Student: The target's only tryptophan sits in a loop at this site, near strands that mix hydrophobic and acidic side chains. The protein is a bacterial sensory transduction regulator from Candidatus Hydrogenedentes bacterium ADurb.Bin101, possibly just one domain of it.

Target: MGILTEMVKGYFEANNWEYECSPTEEGLFLAGIEAENTEFDVVIHADDDINQITCFCIHQDTVPEEKLNDVAEYMTRVNFSNVFVAYDMDFDDGEIRMRASMNLADMKPTPDMLDTLIQNTLSLADIYYPGLIAVLEDESSPKEALDECLSKMGDMVDEDEE

Starting minibinder, 72 residues: MREFKMKAFSDERRQRILRKFAKLEARFLEAQMERIRQGDPDPDDNPEFRALMDELHEVHAHLFELDEEDAQ

How do they meet?

Tutor: The binder's opening loop runs past that tryptophan, Trp17, and its first helix lies across the target's strands. Every structure and binding effect here comes from a prediction model's assessment, not from measurement.

Student: What happens with the binder's Phe9→Leu, Arg13→His and Arg16→Trp?

Tutor: Computed binding holds steady, so the starting sequence remains the working design. In the loop, Leu9 keeps the target's Leu30 and Asp41 but leaves Ala31 and Gly32. On the first helix, His13 hydrogen-bonds to Asp41, giving up arginine's salt bridge there and its bonds to His59 and Gln60. Trp16 rests against Glu95 instead of pairing with its charge.

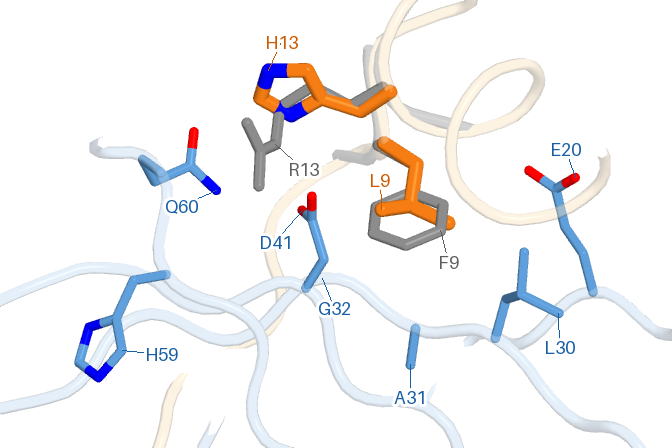
Phe9→Leu and Arg13→His near the target's Leu30, Asp41 and Gln60, with old side chains gray, new ones orange and target residues blue. Each close-up shows one of several predicted models, with close polar atoms joined by dashes; the text goes by what most predictions agree on, which may be fewer bonds.

Student: And Arg2→Leu, Leu18→Phe and Phe21→Trp?

Tutor: The prediction hardly moves, and none is kept. Leu2 adds the target's Asp126, while on the first helix Phe18 adds Cys21 and Leu28, and Trp21 reaches His45. The binder's Phe9 and Arg13 meanwhile sit less snugly against Asp41, which may offset the extra contact.

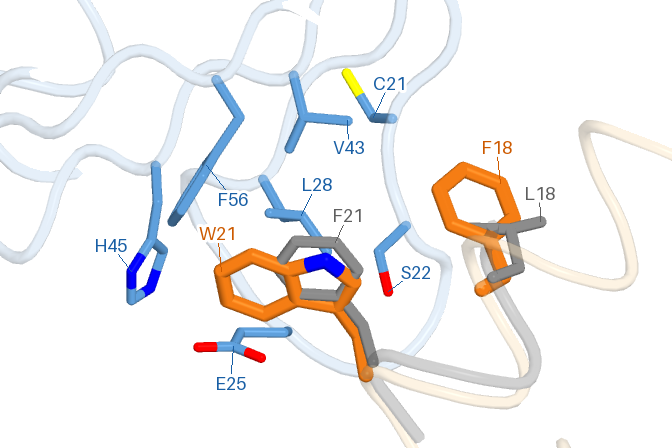
Phe21→Trp and Leu18→Phe beside the target's Cys21, Leu28, Val43 and His45.

Student: What about Leu24→Arg, on the first helix?

Tutor: Computed binding goes up, and Arg24 joins the working design. Leucine has no steady partner, and arginine lands near the target's Arg97, a like charge, which doesn't explain the gain. Later models pair it with the target's Glu25, so it may suit the generally acidic surroundings.

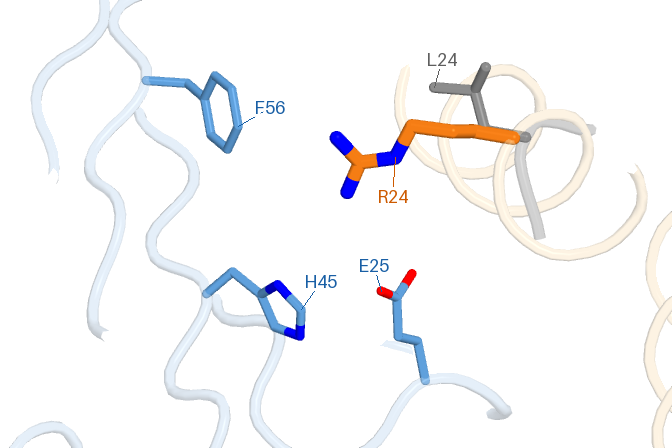
Leu24→Arg with the target's Glu25, His45 and Phe56.

Student: Does Glu3→Arg in the loop change anything?

Tutor: Predicted binding stays level, and Glu3 remains. Glutamate only grazes the target's Glu34 and Ala35, whereas arginine forms a salt bridge with Glu36 and a hydrogen bond with Ser123. The binder's Arg2 loses Ile127, so this may be a trade.

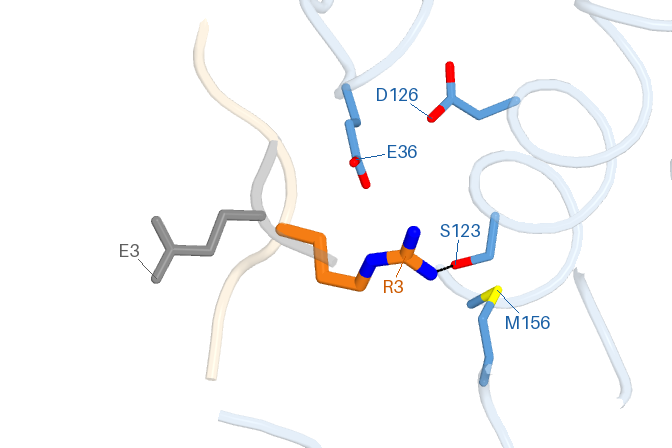
Glu3→Arg near the target's Glu36 and Ser123.

Student: How does Lys20→Val fare?

Tutor: It brings a predicted loss and is dropped. From the first helix, lysine forms salt bridges with the target's Asp90, Asp93 and Glu95. With valine the model cannot place the binder reliably, probably because a short, neutral side chain leaves that acidic cluster without its partner.

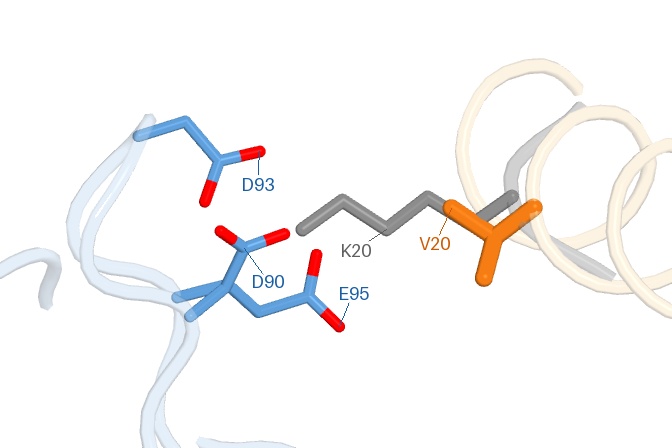
Lys20→Val facing the target's Asp90, Asp93 and Glu95.

Student: The next step is Phe9→Val alone.

Tutor: That is a predicted gain, and Val9 is carried forward. Phenylalanine covers the target's Leu30, Ala31, Gly32 and Asp41; valine touches just Ala31 and Asp41. The binder's Arg14 takes over from Leu18 against Leu30. The smaller side chain may let its neighbors settle, though the contacts give no clear reason.

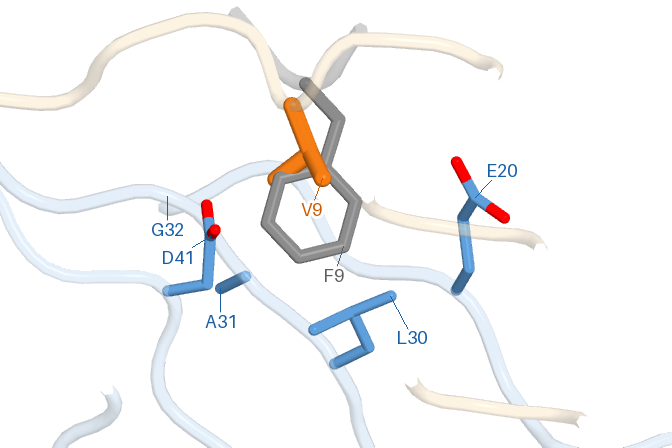
Phe9→Val beside the target's Leu30, Ala31, Gly32 and Asp41.

Student: What about Glu3→His, Arg14→Phe and Phe21→Gln together?

Tutor: Computed binding goes down sharply, leaving no trustworthy arrangement, and all are discarded. Arg14's salt bridge to the target's Glu20 is no longer possible, and a polar side chain replaces the ring lying on Leu28, Val43 and Phe56. Either could matter more than the marginal Glu3, but this step cannot separate them.

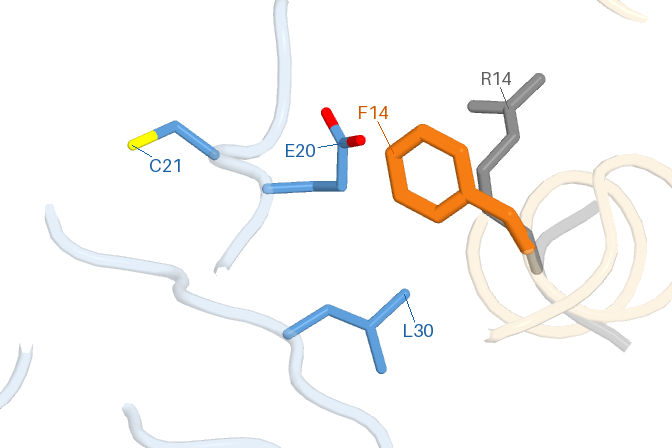
Arg14→Phe near the target's Glu20, Cys21 and Leu30.

Student: And Arg2→Gln, Ile17→Gln and Lys20→Glu?

Tutor: The predicted loss is large, with the binder's placement uncertain, so the working design stands. Gln2 cannot reproduce arginine's salt bridges to the target's Glu36 and Asp126. Gln17 puts a polar group where isoleucine meets Leu30 and Ile58. Glu20 on the binder would offer acid to an acidic cluster. Each is a plausible cause.

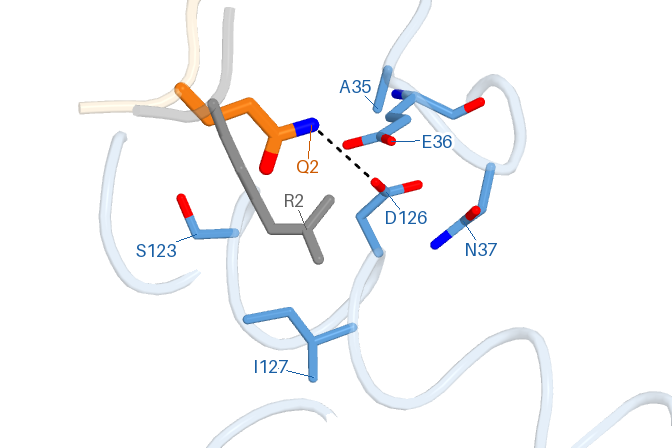
Arg2→Gln with the target's Glu36, Ser123, Asp126 and Ile127.

Student: What does Arg14→Asp do by itself?

Tutor: Computed binding goes down, so Arg14 stays. Aspartate on this first-helix position still touches the target's Leu30, but the salt bridge with Glu20 becomes a meeting of negative charges. Turning attraction into repulsion is the likely cost.

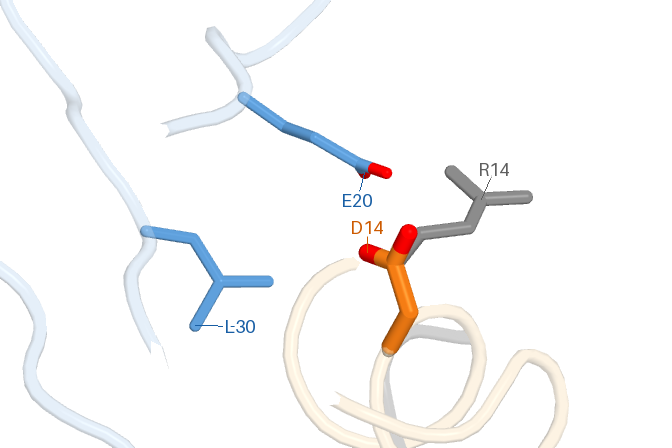
Arg14→Asp beside the target's Glu20 and Leu30.

Student: Suppose the first helix takes Arg13→Pro, Lys20→Gly and Arg24→Glu.

Tutor: Predicted binding falls steeply, and the set is rejected. Pro13 only brushes the target's Asp41 and Gln60, Gly20 loses the acidic cluster, and Glu24 loses the salt bridge to the target's Glu25. Proline and glycine also tend to destabilize helices, so charge and shape may both contribute.

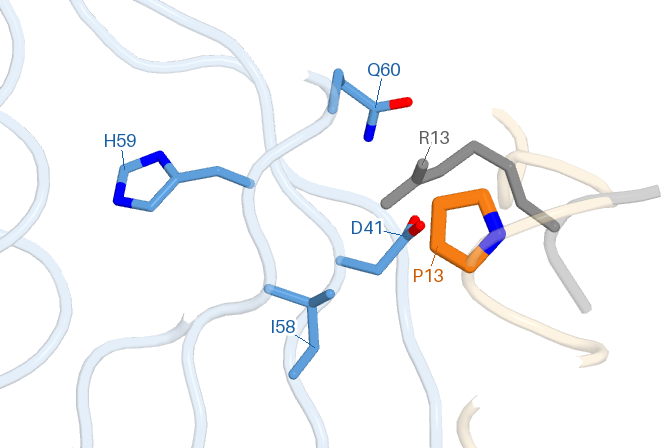
Arg13→Pro near the target's Asp41, His59 and Gln60.

Student: How about Glu3→Leu, Phe4→Asn and Arg24→Ala?

Tutor: Computed binding is about the same, and nothing is adopted. Phe4 sits among the target's Ile33, Ala35, Gln119, Leu122 and Ser123. Asn4 instead hydrogen-bonds to Trp17, while Leu3 moves onto Ala35 and Leu122, and the binder's Arg2 switches to Asn15 and Asp115. Ala24 has no steady partner. The loop seems to rearrange, with leucine partly filling in for phenylalanine.

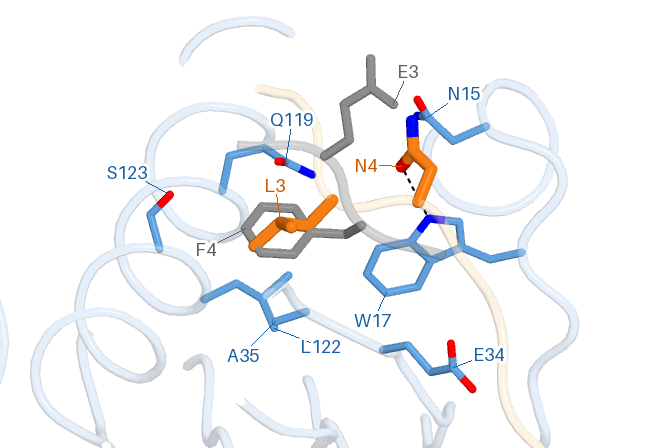
Phe4→Asn and Glu3→Leu near the target's Trp17, Ala35 and Leu122.

Student: What follows from Met1→Ser, Glu25→Gln and Met53→Ser?

Tutor: A predicted gain, and all enter the working design. Position 1 in the loop and position 53 on the second helix make no lasting target contact before or after. The binder's Gln25 keeps its hydrogen bond to the target's Thr24, adds one to that residue's backbone, and removes a like charge beside the target's own Glu25. That is the likeliest explanation, although it isn't tested alone.

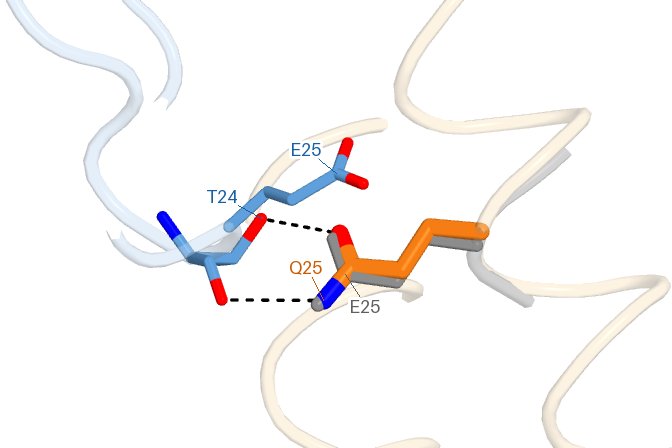
The binder's Glu25→Gln beside the target's Thr24 and Glu25.

Student: And Ile17→Leu, on the first helix?

Tutor: Computed binding goes down, and isoleucine is retained. Leucine still meets the target's Asp41 and Ile58 but loses Leu30, and the binder's Lys7 slips off Ile33. The side chains are isomers, so branching, rather than size, appears to matter.

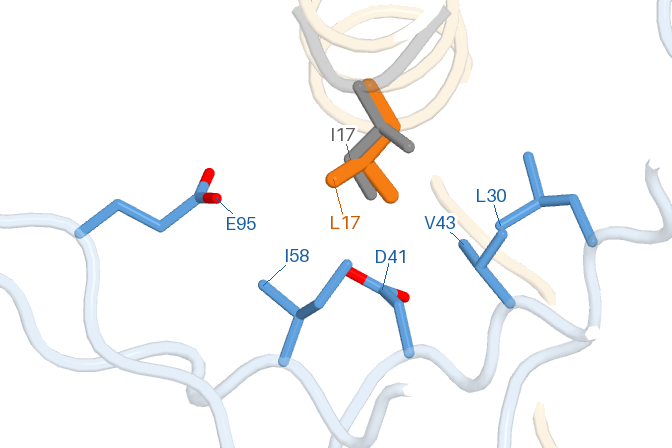
Ile17→Leu among the target's Leu30, Asp41 and Ile58.

Student: What about Met6→Lys, Arg13→Ile and Phe21→Leu?

Tutor: They give a predicted loss and are set aside. Lys6 stays by the target's Trp17, trading Glu18 for Asn15. Ile13 touches Asp41 and Gln60 without arginine's polar bonds, and Leu21 keeps Leu28 but no longer reaches Val43 or Phe56. New hydrogen bonds from the binder's Ser10 to Asp41 apparently don't compensate.

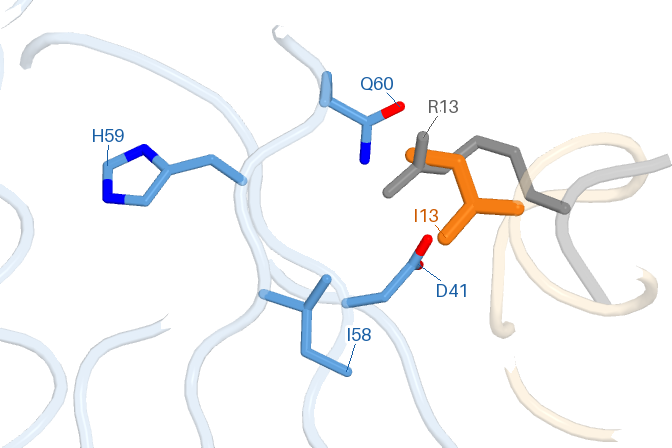
Arg13→Ile with the target's Asp41, His59 and Gln60.

Student: How do Phe4→Ile, Arg13→Glu and Arg14→His turn out?

Tutor: Computed binding drops a long way, so none is kept. Ile4 retains only Ile33 and Leu122 of the target's pocket. Glu13 sets a negative charge beside Asp41, and His14 has a hydrogen bond to Glu20 in place of a salt bridge. The binder's Arg16 picks up Asp41 and Glu95, but poorer filling and charge matching probably outweigh that.

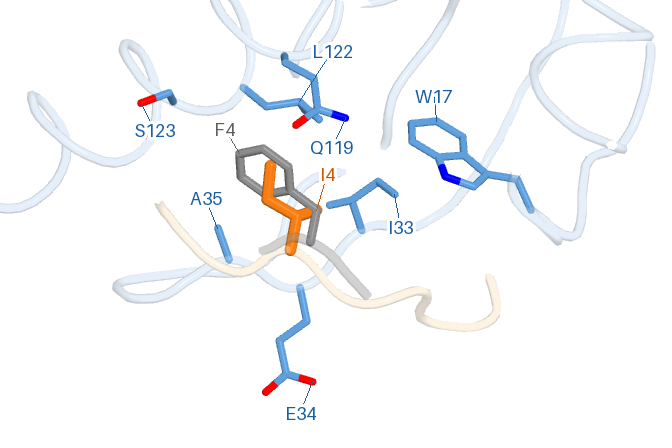
Phe4→Ile among the target's Ile33, Ala35, Gln119 and Leu122.

Student: And Arg16→Tyr, Leu18→Phe and His62→Tyr?

Tutor: Computed binding goes up, and all are kept. Arg16 has no steady partner in the working design, whereas Tyr16 hydrogen-bonds to the target's Asp93 and Glu95. Leu18 only skims Glu20; Phe18 spreads from Glu20 through Pro23 and onto Leu30. On the second helix, Tyr62 meets Pro23 and Thr24 as histidine does. Broader coverage may explain the gain, but Phe18 also appears in an earlier neutral step, and no mutation earns the credit alone.

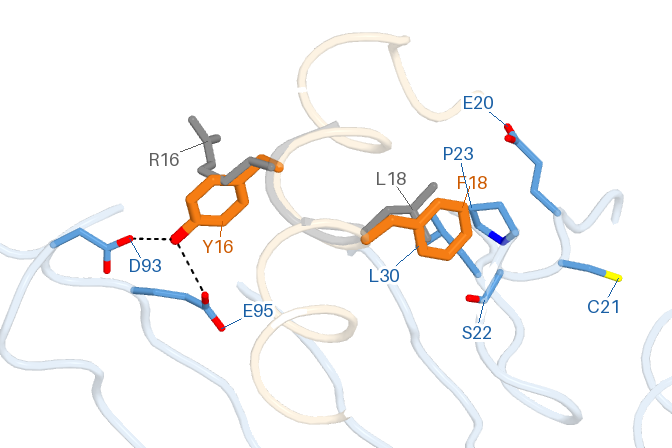
Leu18→Phe and Arg16→Tyr with the target's Glu20, Pro23, Leu30, Asp93 and Glu95.

Student: Which design comes out best?

Tutor: This one, with a confidently modelled interface and a large predicted gain over the start. It carries Ser1, Val9, Tyr16, Phe18, Arg24, Gln25, Ser53 and Tyr62.

Final design: SREFKMKAVSDERRQYIFRKFAKRQARFLEAQMERIRQGDPDPDDNPEFRALSDELHEVHAYLFELDEEDAQ

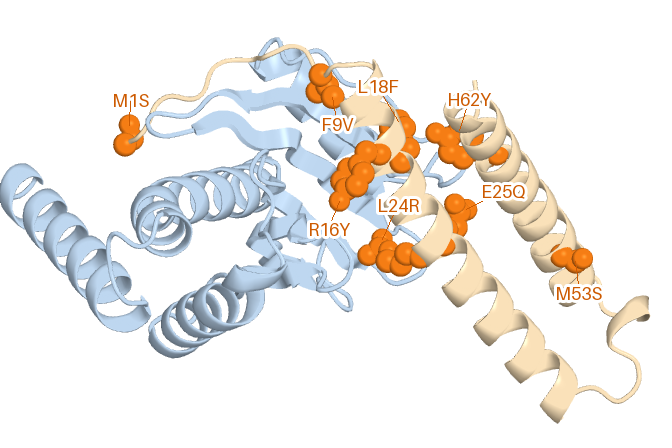
The final complex, with the target pale blue, the binder pale orange and side chains that differ from the start as orange spheres.

Student: So what does this target want from a binder?

Tutor: The predictions favor positive charges facing its acids, around a well-fitted hydrophobic center. Single mutations support the binder's Lys20 at Asp90, Asp93 and Glu95, Arg14 at Glu20, and Ile17 between Leu30 and Ile58. They also favor valine over phenylalanine at 9 and arginine over leucine at 24, though Arg24 changes partners and ends up hydrogen-bonded to the target's His45.

Grouped mutations suggest, less firmly, the binder's Arg13 at Asp41, an aromatic ring at 21 over Val43 and Phe56, neutral Gln25 by Thr24, and Tyr16 and Phe18 alongside. The loop needs its backbone bonds to the target's Gly32 and Glu34 left in mind, and seems to prefer a hydrophobic side chain filling the pocket by Leu122. The predictions argue against acids at binder positions 13, 14 and 20, smaller or polar replacements at 21, and probably proline or glycine within the first helix.